# Side-chain edits in a nanobody modelled against a DUF7718 family protein

The target is a DUF7718 family protein from the archaeal family Natrialbaceae, and the sequence used may represent a single domain of it. The site combines a helical surface, where aromatic side chains sit among charged and polar ones, with an adjoining proline-containing loop. The binder is a 117-residue nanobody (VHH).

Target sequence: MTDELEPVWEDWTNGTTQPTARIQQRVYYDHPIVTEFCIQLEYNRAVHYDMDQPAFREVARFDHNIAPNRGHDIREEGLHMDLFPRTEHEKKVEDFPHVPLPYAPKWCRRFLEEQYEHYLGRFEQIAGVKRPERFYD

Starting nanobody sequence: QVQLAESGGGLVQPGGSLRLSCSASGGTSGIGFMGWYRQAPGKQRELVASISLFGLESTNYADSVKGRFTISRDNVEKRVYLEMNNLKPEDTAVYYCNAFATDGEYWGQGTQVTVSS

The two are predicted to dock like this:
Amino acid sequence: MTDELEPVWEDWTNGTTQPTARIQQRVYYDHPIVTEFCIQLEYNRAVHYDMDQPAFREVARFDHNIAPNRGHDIREEGLHMDLFPRTEHEKKVEDFPHVPLPYAPKWCRRFLEEQYEHYLGRFEQIAGVKRPERFYD
Amino acid sequence: QVQLAESGGGLVQPGGSLRLSCSASGGTSGIGFMGWYRQAPGKQRELVASISLFGLESTNYADSVKGRFTISRDNVEKRVYLEMNNLKPEDTAVYYCNAFATDGEYWGQGTQVTVSS
């Protein structure tokens, strides 16, 4: 049995008709066990180009899967966060504290909510795009 | 369990400054983030500033306080500070210290900041 959570966070700049960024969250359970999750910060290139259709791209992702052939079980390996775009010198962030699996989705979401400006800025610099400026302080 | 202790609130005139302090004690090794929220009467609690204690150092500020408030940390002592400058009447609120740890979210009891002539 699995549960799936809805997309949980959006960021808007003034004057846009679409969110500039979002956090997507998917959590699957075989209750009470979390079997898989993906918590992902995304950047909407459509706002940069003023397009009608959203064009979300990955920026940073935490994921977990208990299946042996997936190779990423946080109970064994700890958390890591994949970075996008990947570069030769920077593919992921490690050295997170131990987070018990039941709390990991919320911890990862809070991490991305708190640090999103940094990782969006990294994405923008590498991808050559820029969010519209905010009009308020 | 993490316990948070706030200090530094008070009454100040418009244009004045205050420095809030929050210290964490107890099981502090799992704290990833600390920060300040505020709540004015009749309004929802809102983020003022946050700072990471883990990963890359990162700060986040509400738009209404950018350029006036500065959050800083002492990671060894698990303490954060909020330097509040050029205070305005709309900054009047109860300010709450917040910590987000690997086992849950923790709140202080709050300290009143009143900006009034």
């Amino acid at each position: 049995m699995t549960d799936e959570l809805e997309p949980v966070w959006e960021d808007w700049t003034n004057g846009t008709t679409q969110p500039t960024a979002r956090i997507q969250q998917r959590v699957y359970y075989d209750h009470p066990i979390v079997t898989e999750f993906c918590i992902q910060l995304e950047y909407n290139r459509a706002v940069h180009y003023d397009m009608d259709q959203p064009a979300f791209r990955e920026v940073a992702r935490f994921d977990h899967n208990i299946a042996p052939n997936r190779g990423h079980d946080i109970r064994e390996e700890g958390l890591h966060m994949d970075l996008f775009p990947r570069t030769e010198h920077e593919k992921k962030v490690e050295d997170f504290p131990h987070v018990p699996l039941p709390y990991a989705p919320k911890w990862c979401r809070r991490f991305l909510e708190e640090q999103y400006e940094h990782y969006l800025g990294r994405f923008e610099q590498i991808a050559g795009v820029k969010r519209p400026e905010r009009f308020y302080d | 369990q993490v316990q948070l202790a706030e200090s530094g609130g008070g009454l100040v005139q418009p244009g004045g400054s205050l420095r809030l302090s929050c210290s964490a004690s107890g099981g502090t090794s799992g704290i990833g983030f600390m920060g300040w929220y505020r709540q004015a009467p009749g309004k929802q609690r809102e983020l003022v500033a946050s700072i990471s204690l883990f990963g890359l150092e990162s700060t986040n500020y509400a738009d209404s306080v950018k350029g006036r408030f500065t959050i800083s940390r002492d990671n060894v002592e698990k303490r954060v500070y909020l330097e509040m400058n050029n205070l305005k009447p709309e900054d009047t609120a109860v300010y709450y210290c917040n910590a987000f740890a690997t086992d849950g979210e923790y709140w202080g009891q709050g300290t009143q900041v009143t900006v009034s002539s």

Residues are numbered sequentially along each chain, rather than by an antibody scheme. All structures and effects on binding are computed, with a model scoring each interface, and none is measured.

In the starting complex, the nanobody's CDR1 lies against the target helix from Trp107 to Glu114. CDR2 reaches Glu114, Gln115 and His118 as well as the loop from Asp95 to Pro97, while CDR3 covers Pro97, Val99, Lys106, Trp107 and Arg110. Each variant is made from, and compared with, the baseline, meaning the best design up to that point. Edited residues always belong to the nanobody.

## 1. Ser52Thr

Ser52, in CDR2, forms a hydrogen bond with target Gln115. With threonine in its place, the variant is inferior by the score and is set aside. The model cannot position it reliably, so its contacts are unknown. Threonine keeps the hydroxyl but adds a methyl group, which may hinder the approach to Gln115.

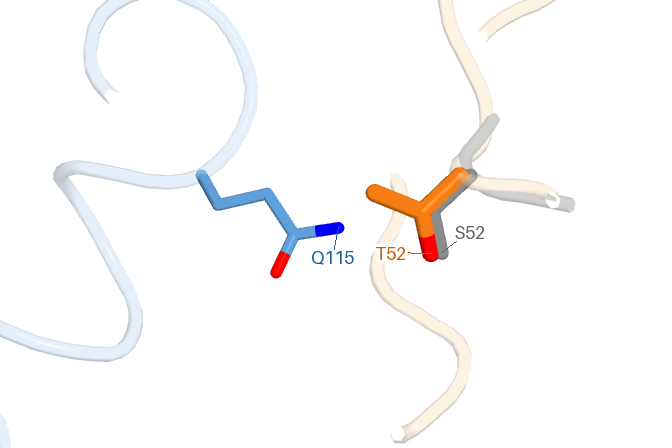
Ser52Thr overlaid on the baseline pose near target Gln115, with the old side chain gray, the new one orange and target residues blue, as in all close-ups. Dashes in these pictures mark polar contacts in a single prediction; a bond that most other predictions lack is treated as absent in the text.

## 2. Phe33Ile

The ring of Phe33, in CDR1, rests against target Trp107, Arg110, Phe111 and Glu114. The isoleucine variant is less likely to bind, by the model, and phenylalanine stays. No dependable binding geometry emerges. Both residues are hydrophobic, so the difference probably lies in size and shape: a broad ring can span this stretch of helix more fully than a short, branched chain.

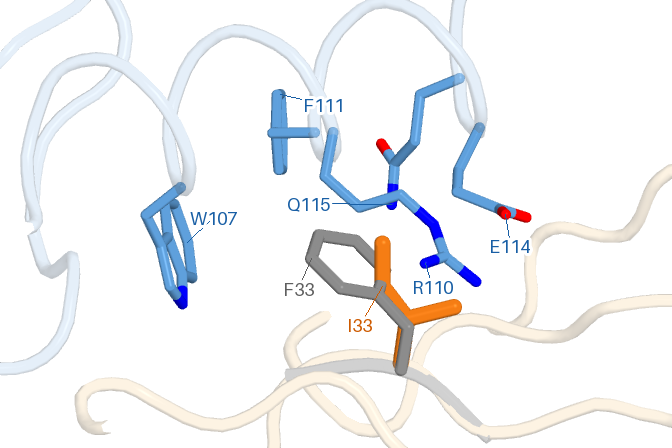
Phe33Ile overlaid on the baseline pose, with target Trp107, Arg110, Phe111, Glu114 and Gln115.

## 3. Phe100Met

Phe100, in CDR3, packs against target Lys106, Trp107 and Arg110. Methionine here is expected to give a stronger binder, and this variant becomes the baseline. Met100 keeps all three partners, and nanobody Glu105 gains a salt bridge to target Lys106. A flexible nonpolar chain may fit more easily than a rigid ring between the tryptophan and the hydrocarbon stems of the two basic residues.

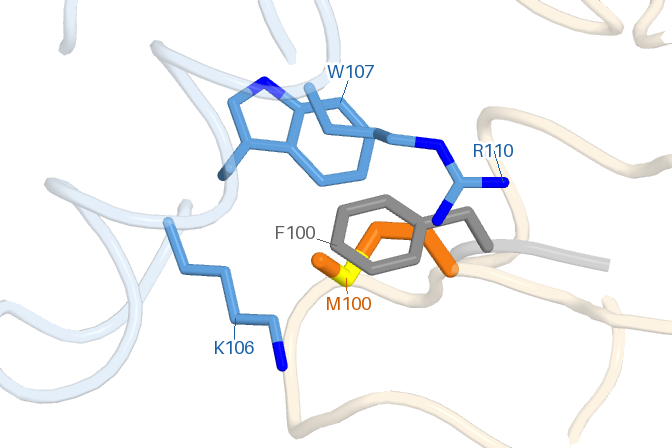
Phe100Met beside target Lys106, Trp107 and Arg110.

## 4. Met100Asp

This edit puts aspartate in place of Met100, which lies against target Lys106, Trp107 and Arg110. The variant is far inferior by the score, so methionine is retained. Its placement on the target is uncertain. Although two neighbours are positively charged, the position appears to call for nonpolar packing. Aspartate offers little such surface, and partly burying its carboxylate would be costly.

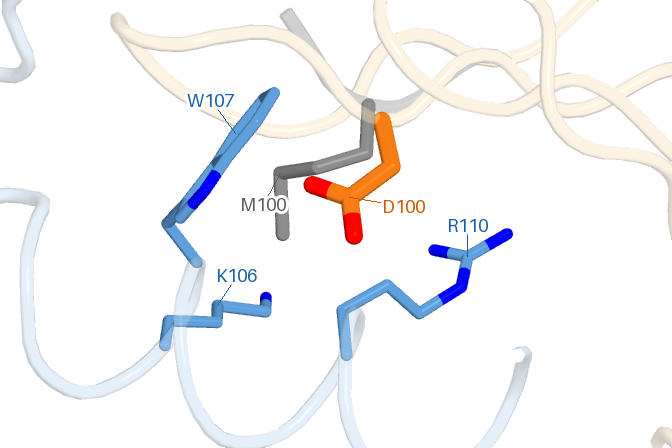
Met100Asp overlaid on the baseline pose, with target Lys106, Trp107 and Arg110.

## 5. Phe33Ile and Asn98Glu

Phe33 covers target Trp107, Arg110, Phe111 and Glu114, and Asn98, in CDR3, hydrogen-bonds to target Arg110. Changing both yields a design expected to be a weaker binder, and neither edit is kept. The model finds no convincing arrangement for the complex. Glutamate could in principle pair with Arg110, but Phe33Ile was already unfavorable alone in variant 2, so the effect of Glu98 cannot be separated.

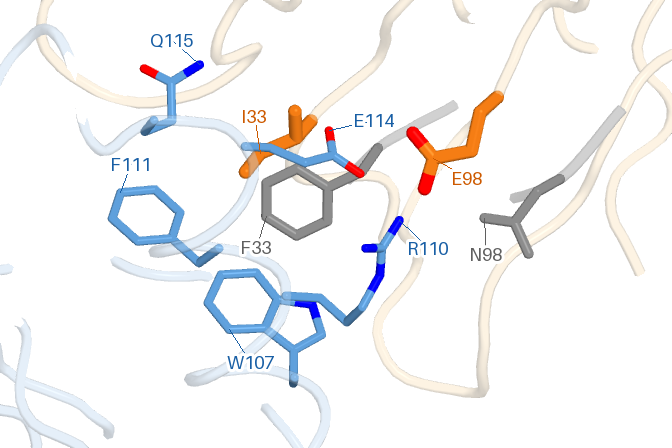
Phe33Ile and Asn98Glu, with target Trp107, Arg110, Phe111, Glu114 and Gln115.

## 6. Asn98Arg

Here arginine replaces Asn98, the hydrogen-bond partner of target Arg110. By the model, this variant is much less likely to bind, and the baseline stands. No trustworthy pose is obtained. The edit plausibly exchanges a compact hydrogen-bond acceptor for a bulky positive group next to another positive group, adding both crowding and repulsion.

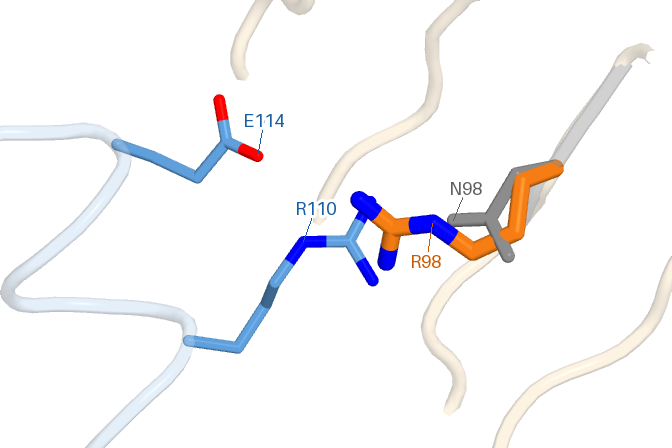
Asn98Arg overlaid on the baseline pose, with target Arg110 and Glu114.

## 7. Glu105Met

Glu105, in CDR3, forms salt bridges with target Lys106 and Arg110. The methionine variant proves far inferior by the score and is discarded. Its contacts cannot be assigned with confidence, but an uncharged side chain can form neither bridge. Together with variant 4, this suggests that the same basic residues need nonpolar packing from position 100 and a countercharge from position 105.

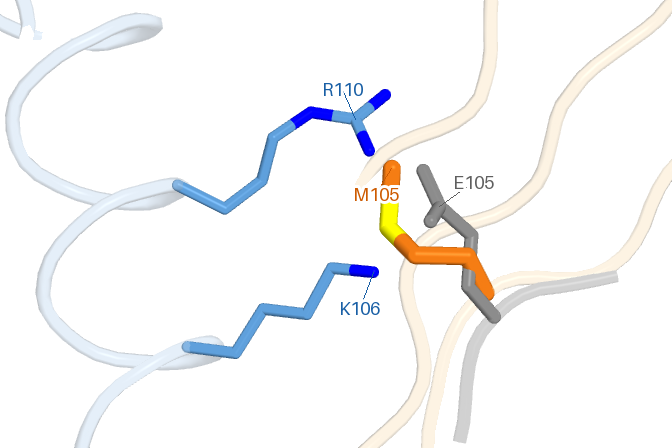
Glu105Met overlaid on the baseline pose, with target Lys106 and Arg110.

## 8. Met100Leu and Thr102Val

Both edits fall in CDR3, where Met100 contacts target Lys106, Trp107 and Arg110, and Thr102 contacts target Pro97, Val99 and Trp107. The combination is superior by the score and is carried forward as the baseline.

Leu100 retains the partners of methionine, while Val102 keeps Pro97 and Val99 but no longer reaches Trp107. Elsewhere, framework Asn60 gains a hydrogen bond to target Glu114, and nanobody Glu105 loses its salt bridge to Arg110. Leucine is less flexible than methionine, and valine swaps a hydroxyl for a methyl beside two nonpolar residues. Either could help, and the gain cannot be assigned to one edit.

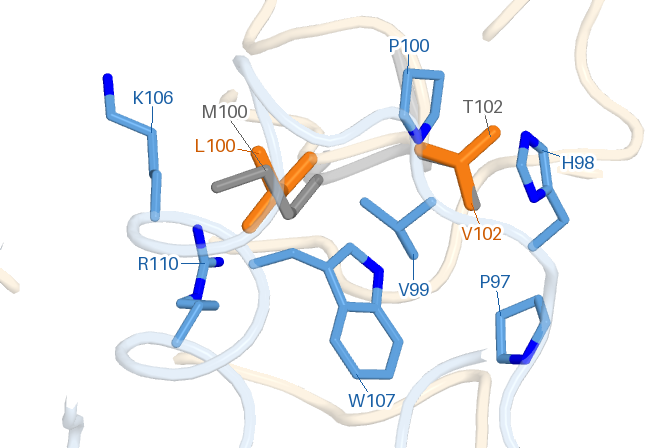
Met100Leu and Thr102Val, with target Pro97, His98, Val99, Pro100, Lys106, Trp107 and Arg110.

## 9. Phe54Leu and Val102Thr

In this baseline, Phe54 of CDR2 sits among target Phe96, Pro97, Trp107 and Phe111, and Val102 rests on target Pro97 and Val99. The double variant is expected to be a much weaker binder and is not retained. The model leaves its orientation unresolved. One edit removes a ring from an aromatic cluster and the other returns a hydroxyl to a nonpolar patch, so either or both may be responsible.

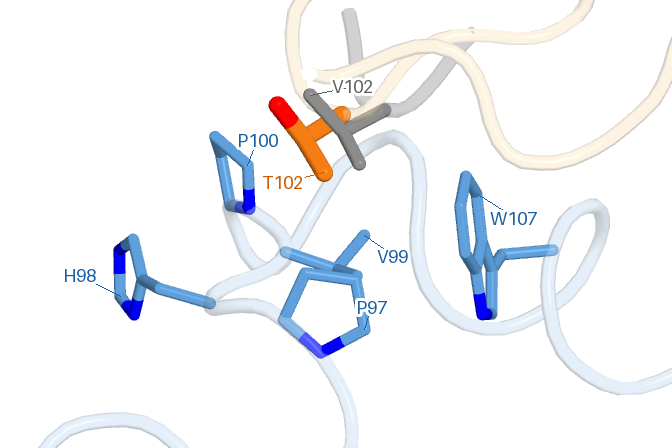
Val102Thr beside target Pro97, His98, Val99, Pro100 and Trp107.

## 10. Thr28Ile and Leu56Thr

Thr28, in CDR1, has no consistent contact with the target. Leu56, in CDR2, packs against target His118 and hydrogen-bonds through its backbone to target Gln115. With both edits, binding is much less likely, by the model, and the baseline is unchanged.

Ile28 also lacks a consistent partner. Thr56 keeps the backbone bond but loses the His118 packing, and the hydrogen bonds from nanobody Ser52 to Gln115 and Asn60 to Glu114 disappear. These losses point toward position 56, although the pair does not isolate it.

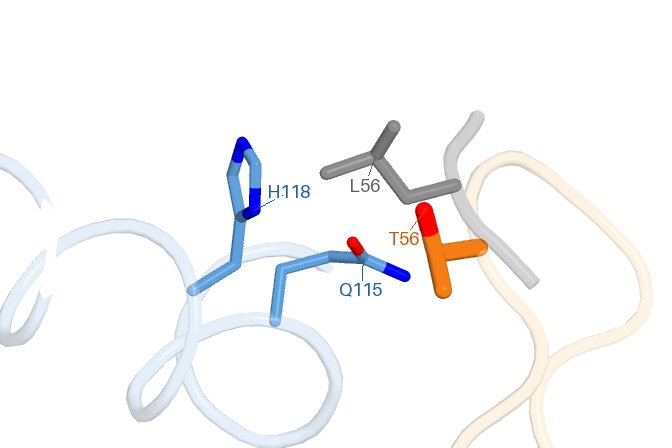
Leu56Thr beside target Gln115 and His118.

## 11. Gly55Lys

Gly55, in CDR2, only grazes target Gln115. Introducing lysine gives a variant that is far inferior by the score, so glycine remains. No reliable complex is predicted, and the slight original contact does not explain so large a loss. Glycine may allow a backbone turn that lysine disfavors, thereby positioning its neighbours in the loop.

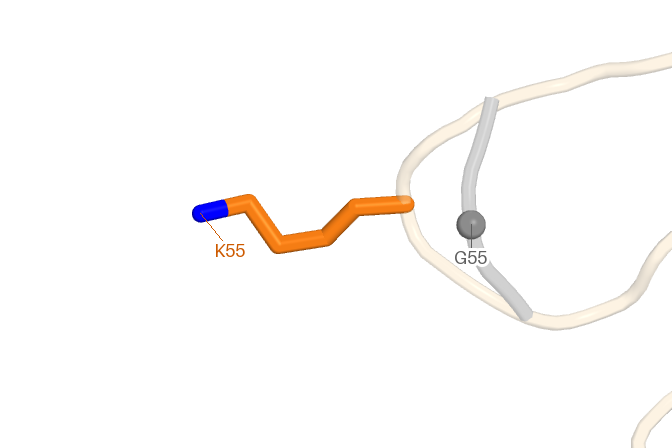
Gly55Lys overlaid on the baseline pose, with no target residue near enough to be drawn.

## 12. Leu56Asp and Leu100Phe

Leu56 contacts target His118 with its side chain and Gln115 with its backbone, while Leu100 lies against target Lys106, Trp107 and Arg110. A much weaker binder is expected when both are replaced, and the two leucines stay. The pose is too uncertain to interpret. Aspartate removes nonpolar surface at position 56, and phenylalanine restores the ring that methionine outperformed at position 100, but their shares of the loss are unknown.

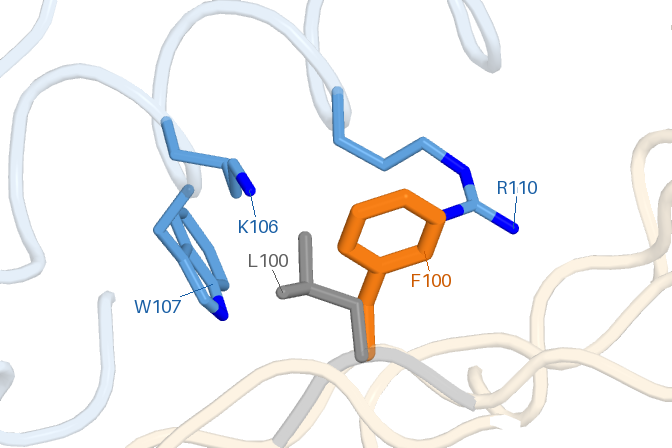
Leu100Phe overlaid on the baseline pose, with target Lys106, Trp107 and Arg110.

## 13. Ser58Thr

Ser58, in CDR2, hydrogen-bonds to the backbone of target Glu114 in the baseline. The threonine variant is about equivalent by the score, and serine is kept. Thr58 makes the same bond, and the backbone of nanobody Phe54 gains one to target Gln115 without evident benefit. This position seems to have room for an extra methyl group alongside its hydroxyl.

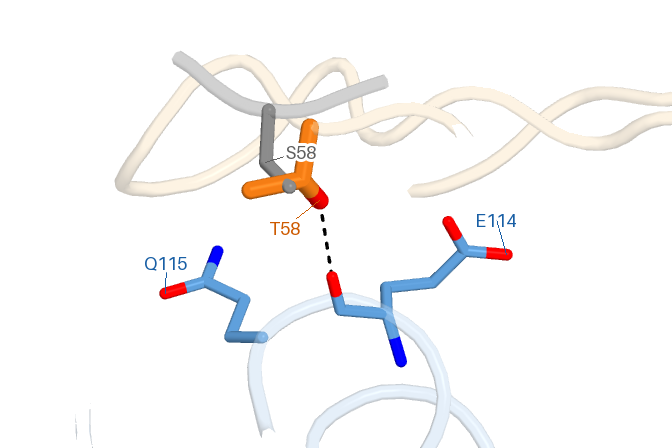
Ser58Thr beside target Glu114 and Gln115.

## 14. Leu56Thr

Threonine is now the sole edit at Leu56, which packs on target His118 and makes a backbone bond to Gln115. The variant is much less likely to bind, by the model, and is dropped. It has no well-defined pose. This edit is therefore sufficient for a loss like that of variant 10, probably because the shorter, more polar side chain cannot cover the histidine ring.

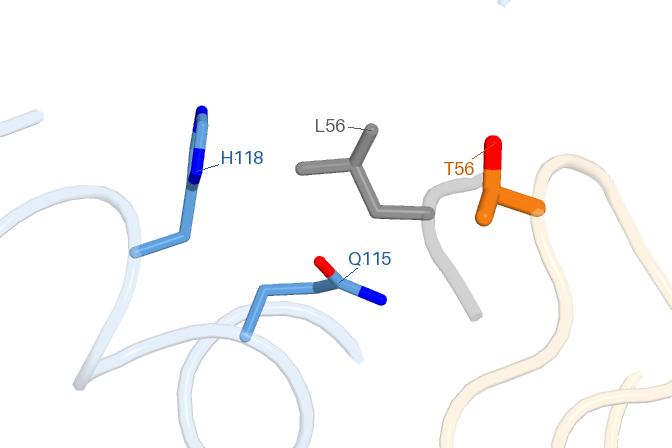
Leu56Thr with target Gln115 and His118.

## 15. Ser52Asn and Leu100Asp

Ser52 hydrogen-bonds to target Gln115, and Leu100 packs against target Lys106, Trp107 and Arg110. By the score, the double variant is far inferior, and neither edit goes forward. The model does not settle on a binding mode. Aspartate at position 100 caused a large loss alone in variant 4 and could account for this one, leaving the effect of Asn52 undetermined.

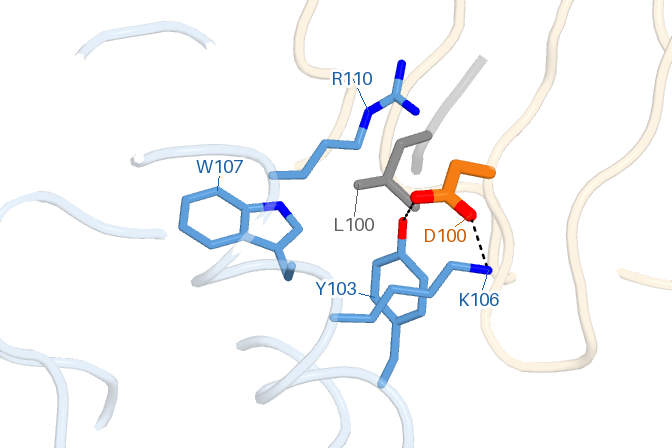
Leu100Asp beside target Tyr103, Lys106, Trp107 and Arg110.

## 16. Phe54Asn

Asparagine replaces Phe54, whose ring contacts target Phe96, Pro97, Trp107 and Phe111. The result is expected to be a much weaker binder, leaving the baseline in place. No credible placement is found. A polar amide is probably ill suited to this hydrophobic cluster, where it would shed water without gaining good hydrogen-bond partners.

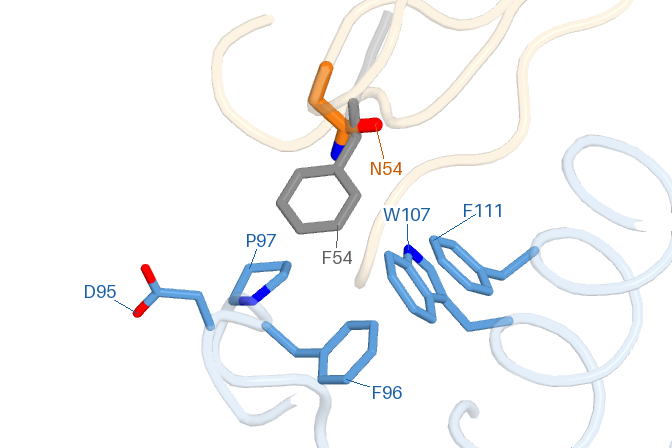
Phe54Asn overlaid on the baseline pose, with target Asp95, Phe96, Pro97, Trp107 and Phe111.

## 17. Ser52Thr

The edit from variant 1 is applied to the current baseline, in which Ser52 still hydrogen-bonds to target Gln115. The variant is inferior by the score, and serine is again retained. This time contacts can be read: Thr52 loses the bond and only brushes target Glu114 and Gln115. This supports the inference that the added methyl keeps the hydroxyl from a productive position.

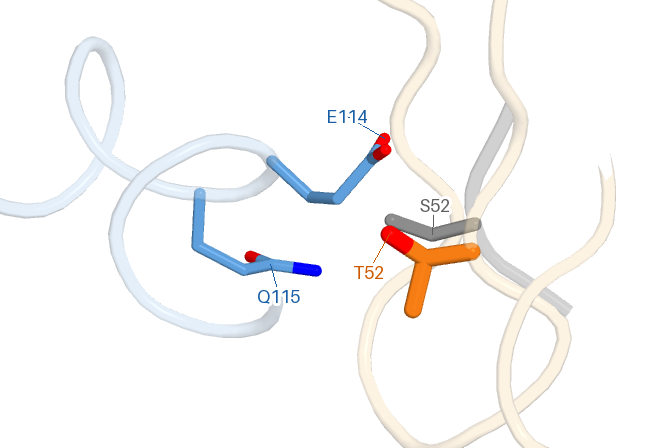
Ser52Thr beside target Glu114 and Gln115.

## 18. Phe54Ala

This edit shortens Phe54, which packs against target Phe96, Pro97, Trp107 and Phe111, to a methyl group. The variant is more likely to bind, by the model, and becomes the baseline.

The nanobody shifts on the target, and Ala54 touches only Phe96. Framework Tyr37 now hydrogen-bonds to and packs against target Glu114, which nanobody Ser50 also packs against. Nanobody Phe33 loses contact with Trp107, and the earlier bonds to Gln115 from the Ser52 side chain and Leu56 backbone are lost. The gain thus seems to come from repositioning. Alanine may be small enough to permit it, whereas leucine and asparagine may give up the ring's contacts while remaining too bulky for the shift.

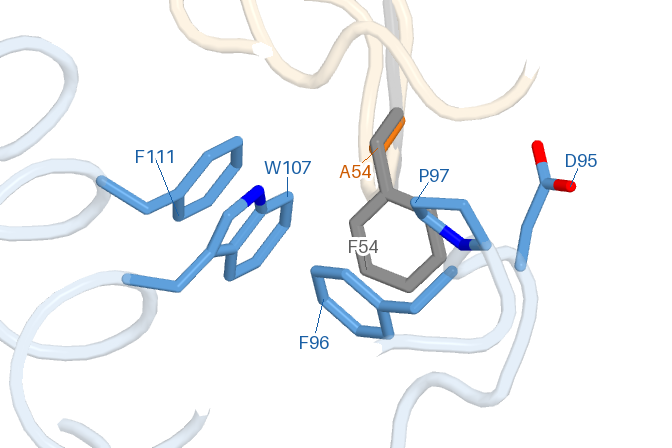
Phe54Ala with the preceding binder overlaid on the variant's pose, showing target Asp95, Phe96, Pro97, Trp107 and Phe111.

## The resulting design

Variant 18 is the best design overall. It differs from the start by Phe54Ala, Phe100Leu and Thr102Val and is far superior to it by the score, although its predicted interface is only moderately confident.

Final nanobody sequence: QVQLAESGGGLVQPGGSLRLSCSASGGTSGIGFMGWYRQAPGKQRELVASISLAGLESTNYADSVKGRFTISRDNVEKRVYLEMNNLKPEDTAVYYCNALAVDGEYWGQGTQVTVSS

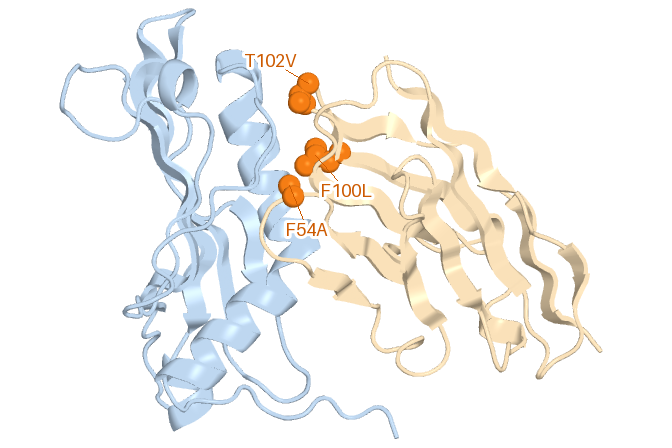
The whole final complex, with the target pale blue, the nanobody pale orange and side chains that differ from the start shown as orange spheres.

## What the predictions favor on this target

The target helix around Trp107, Arg110 and Phe111 favors nonpolar cover of a particular shape. The predictions prefer phenylalanine to isoleucine at nanobody position 33, and leucine or methionine at position 100. Val102 ends up against target Val99 and Pro100, though its benefit is not isolated. Leu56 covers target Val93, His118 and Tyr119, and a long nonpolar side chain appears important there.

Polar contacts complete the modelled interface. Nanobody Glu105 pairs with target Arg110, while Tyr37, Ser50, Ser58, Asn60 and the Ser52 backbone form hydrogen bonds around target Glu114 and Gln115. Serine is preferred at position 52, and either serine or threonine suits position 58. Near the target loop, the predictions favor small residues: Ala54 against Phe96, and Gly55, whose backbone bonds to that of Asp95.

The predictions argue against aspartate at position 100, arginine at 98, asparagine at 54, lysine at 55, threonine at 52 or 56, and loss of the negative charge at 105. They also show that an edit can be favored despite losing local contacts when the whole binder settles into a different pose.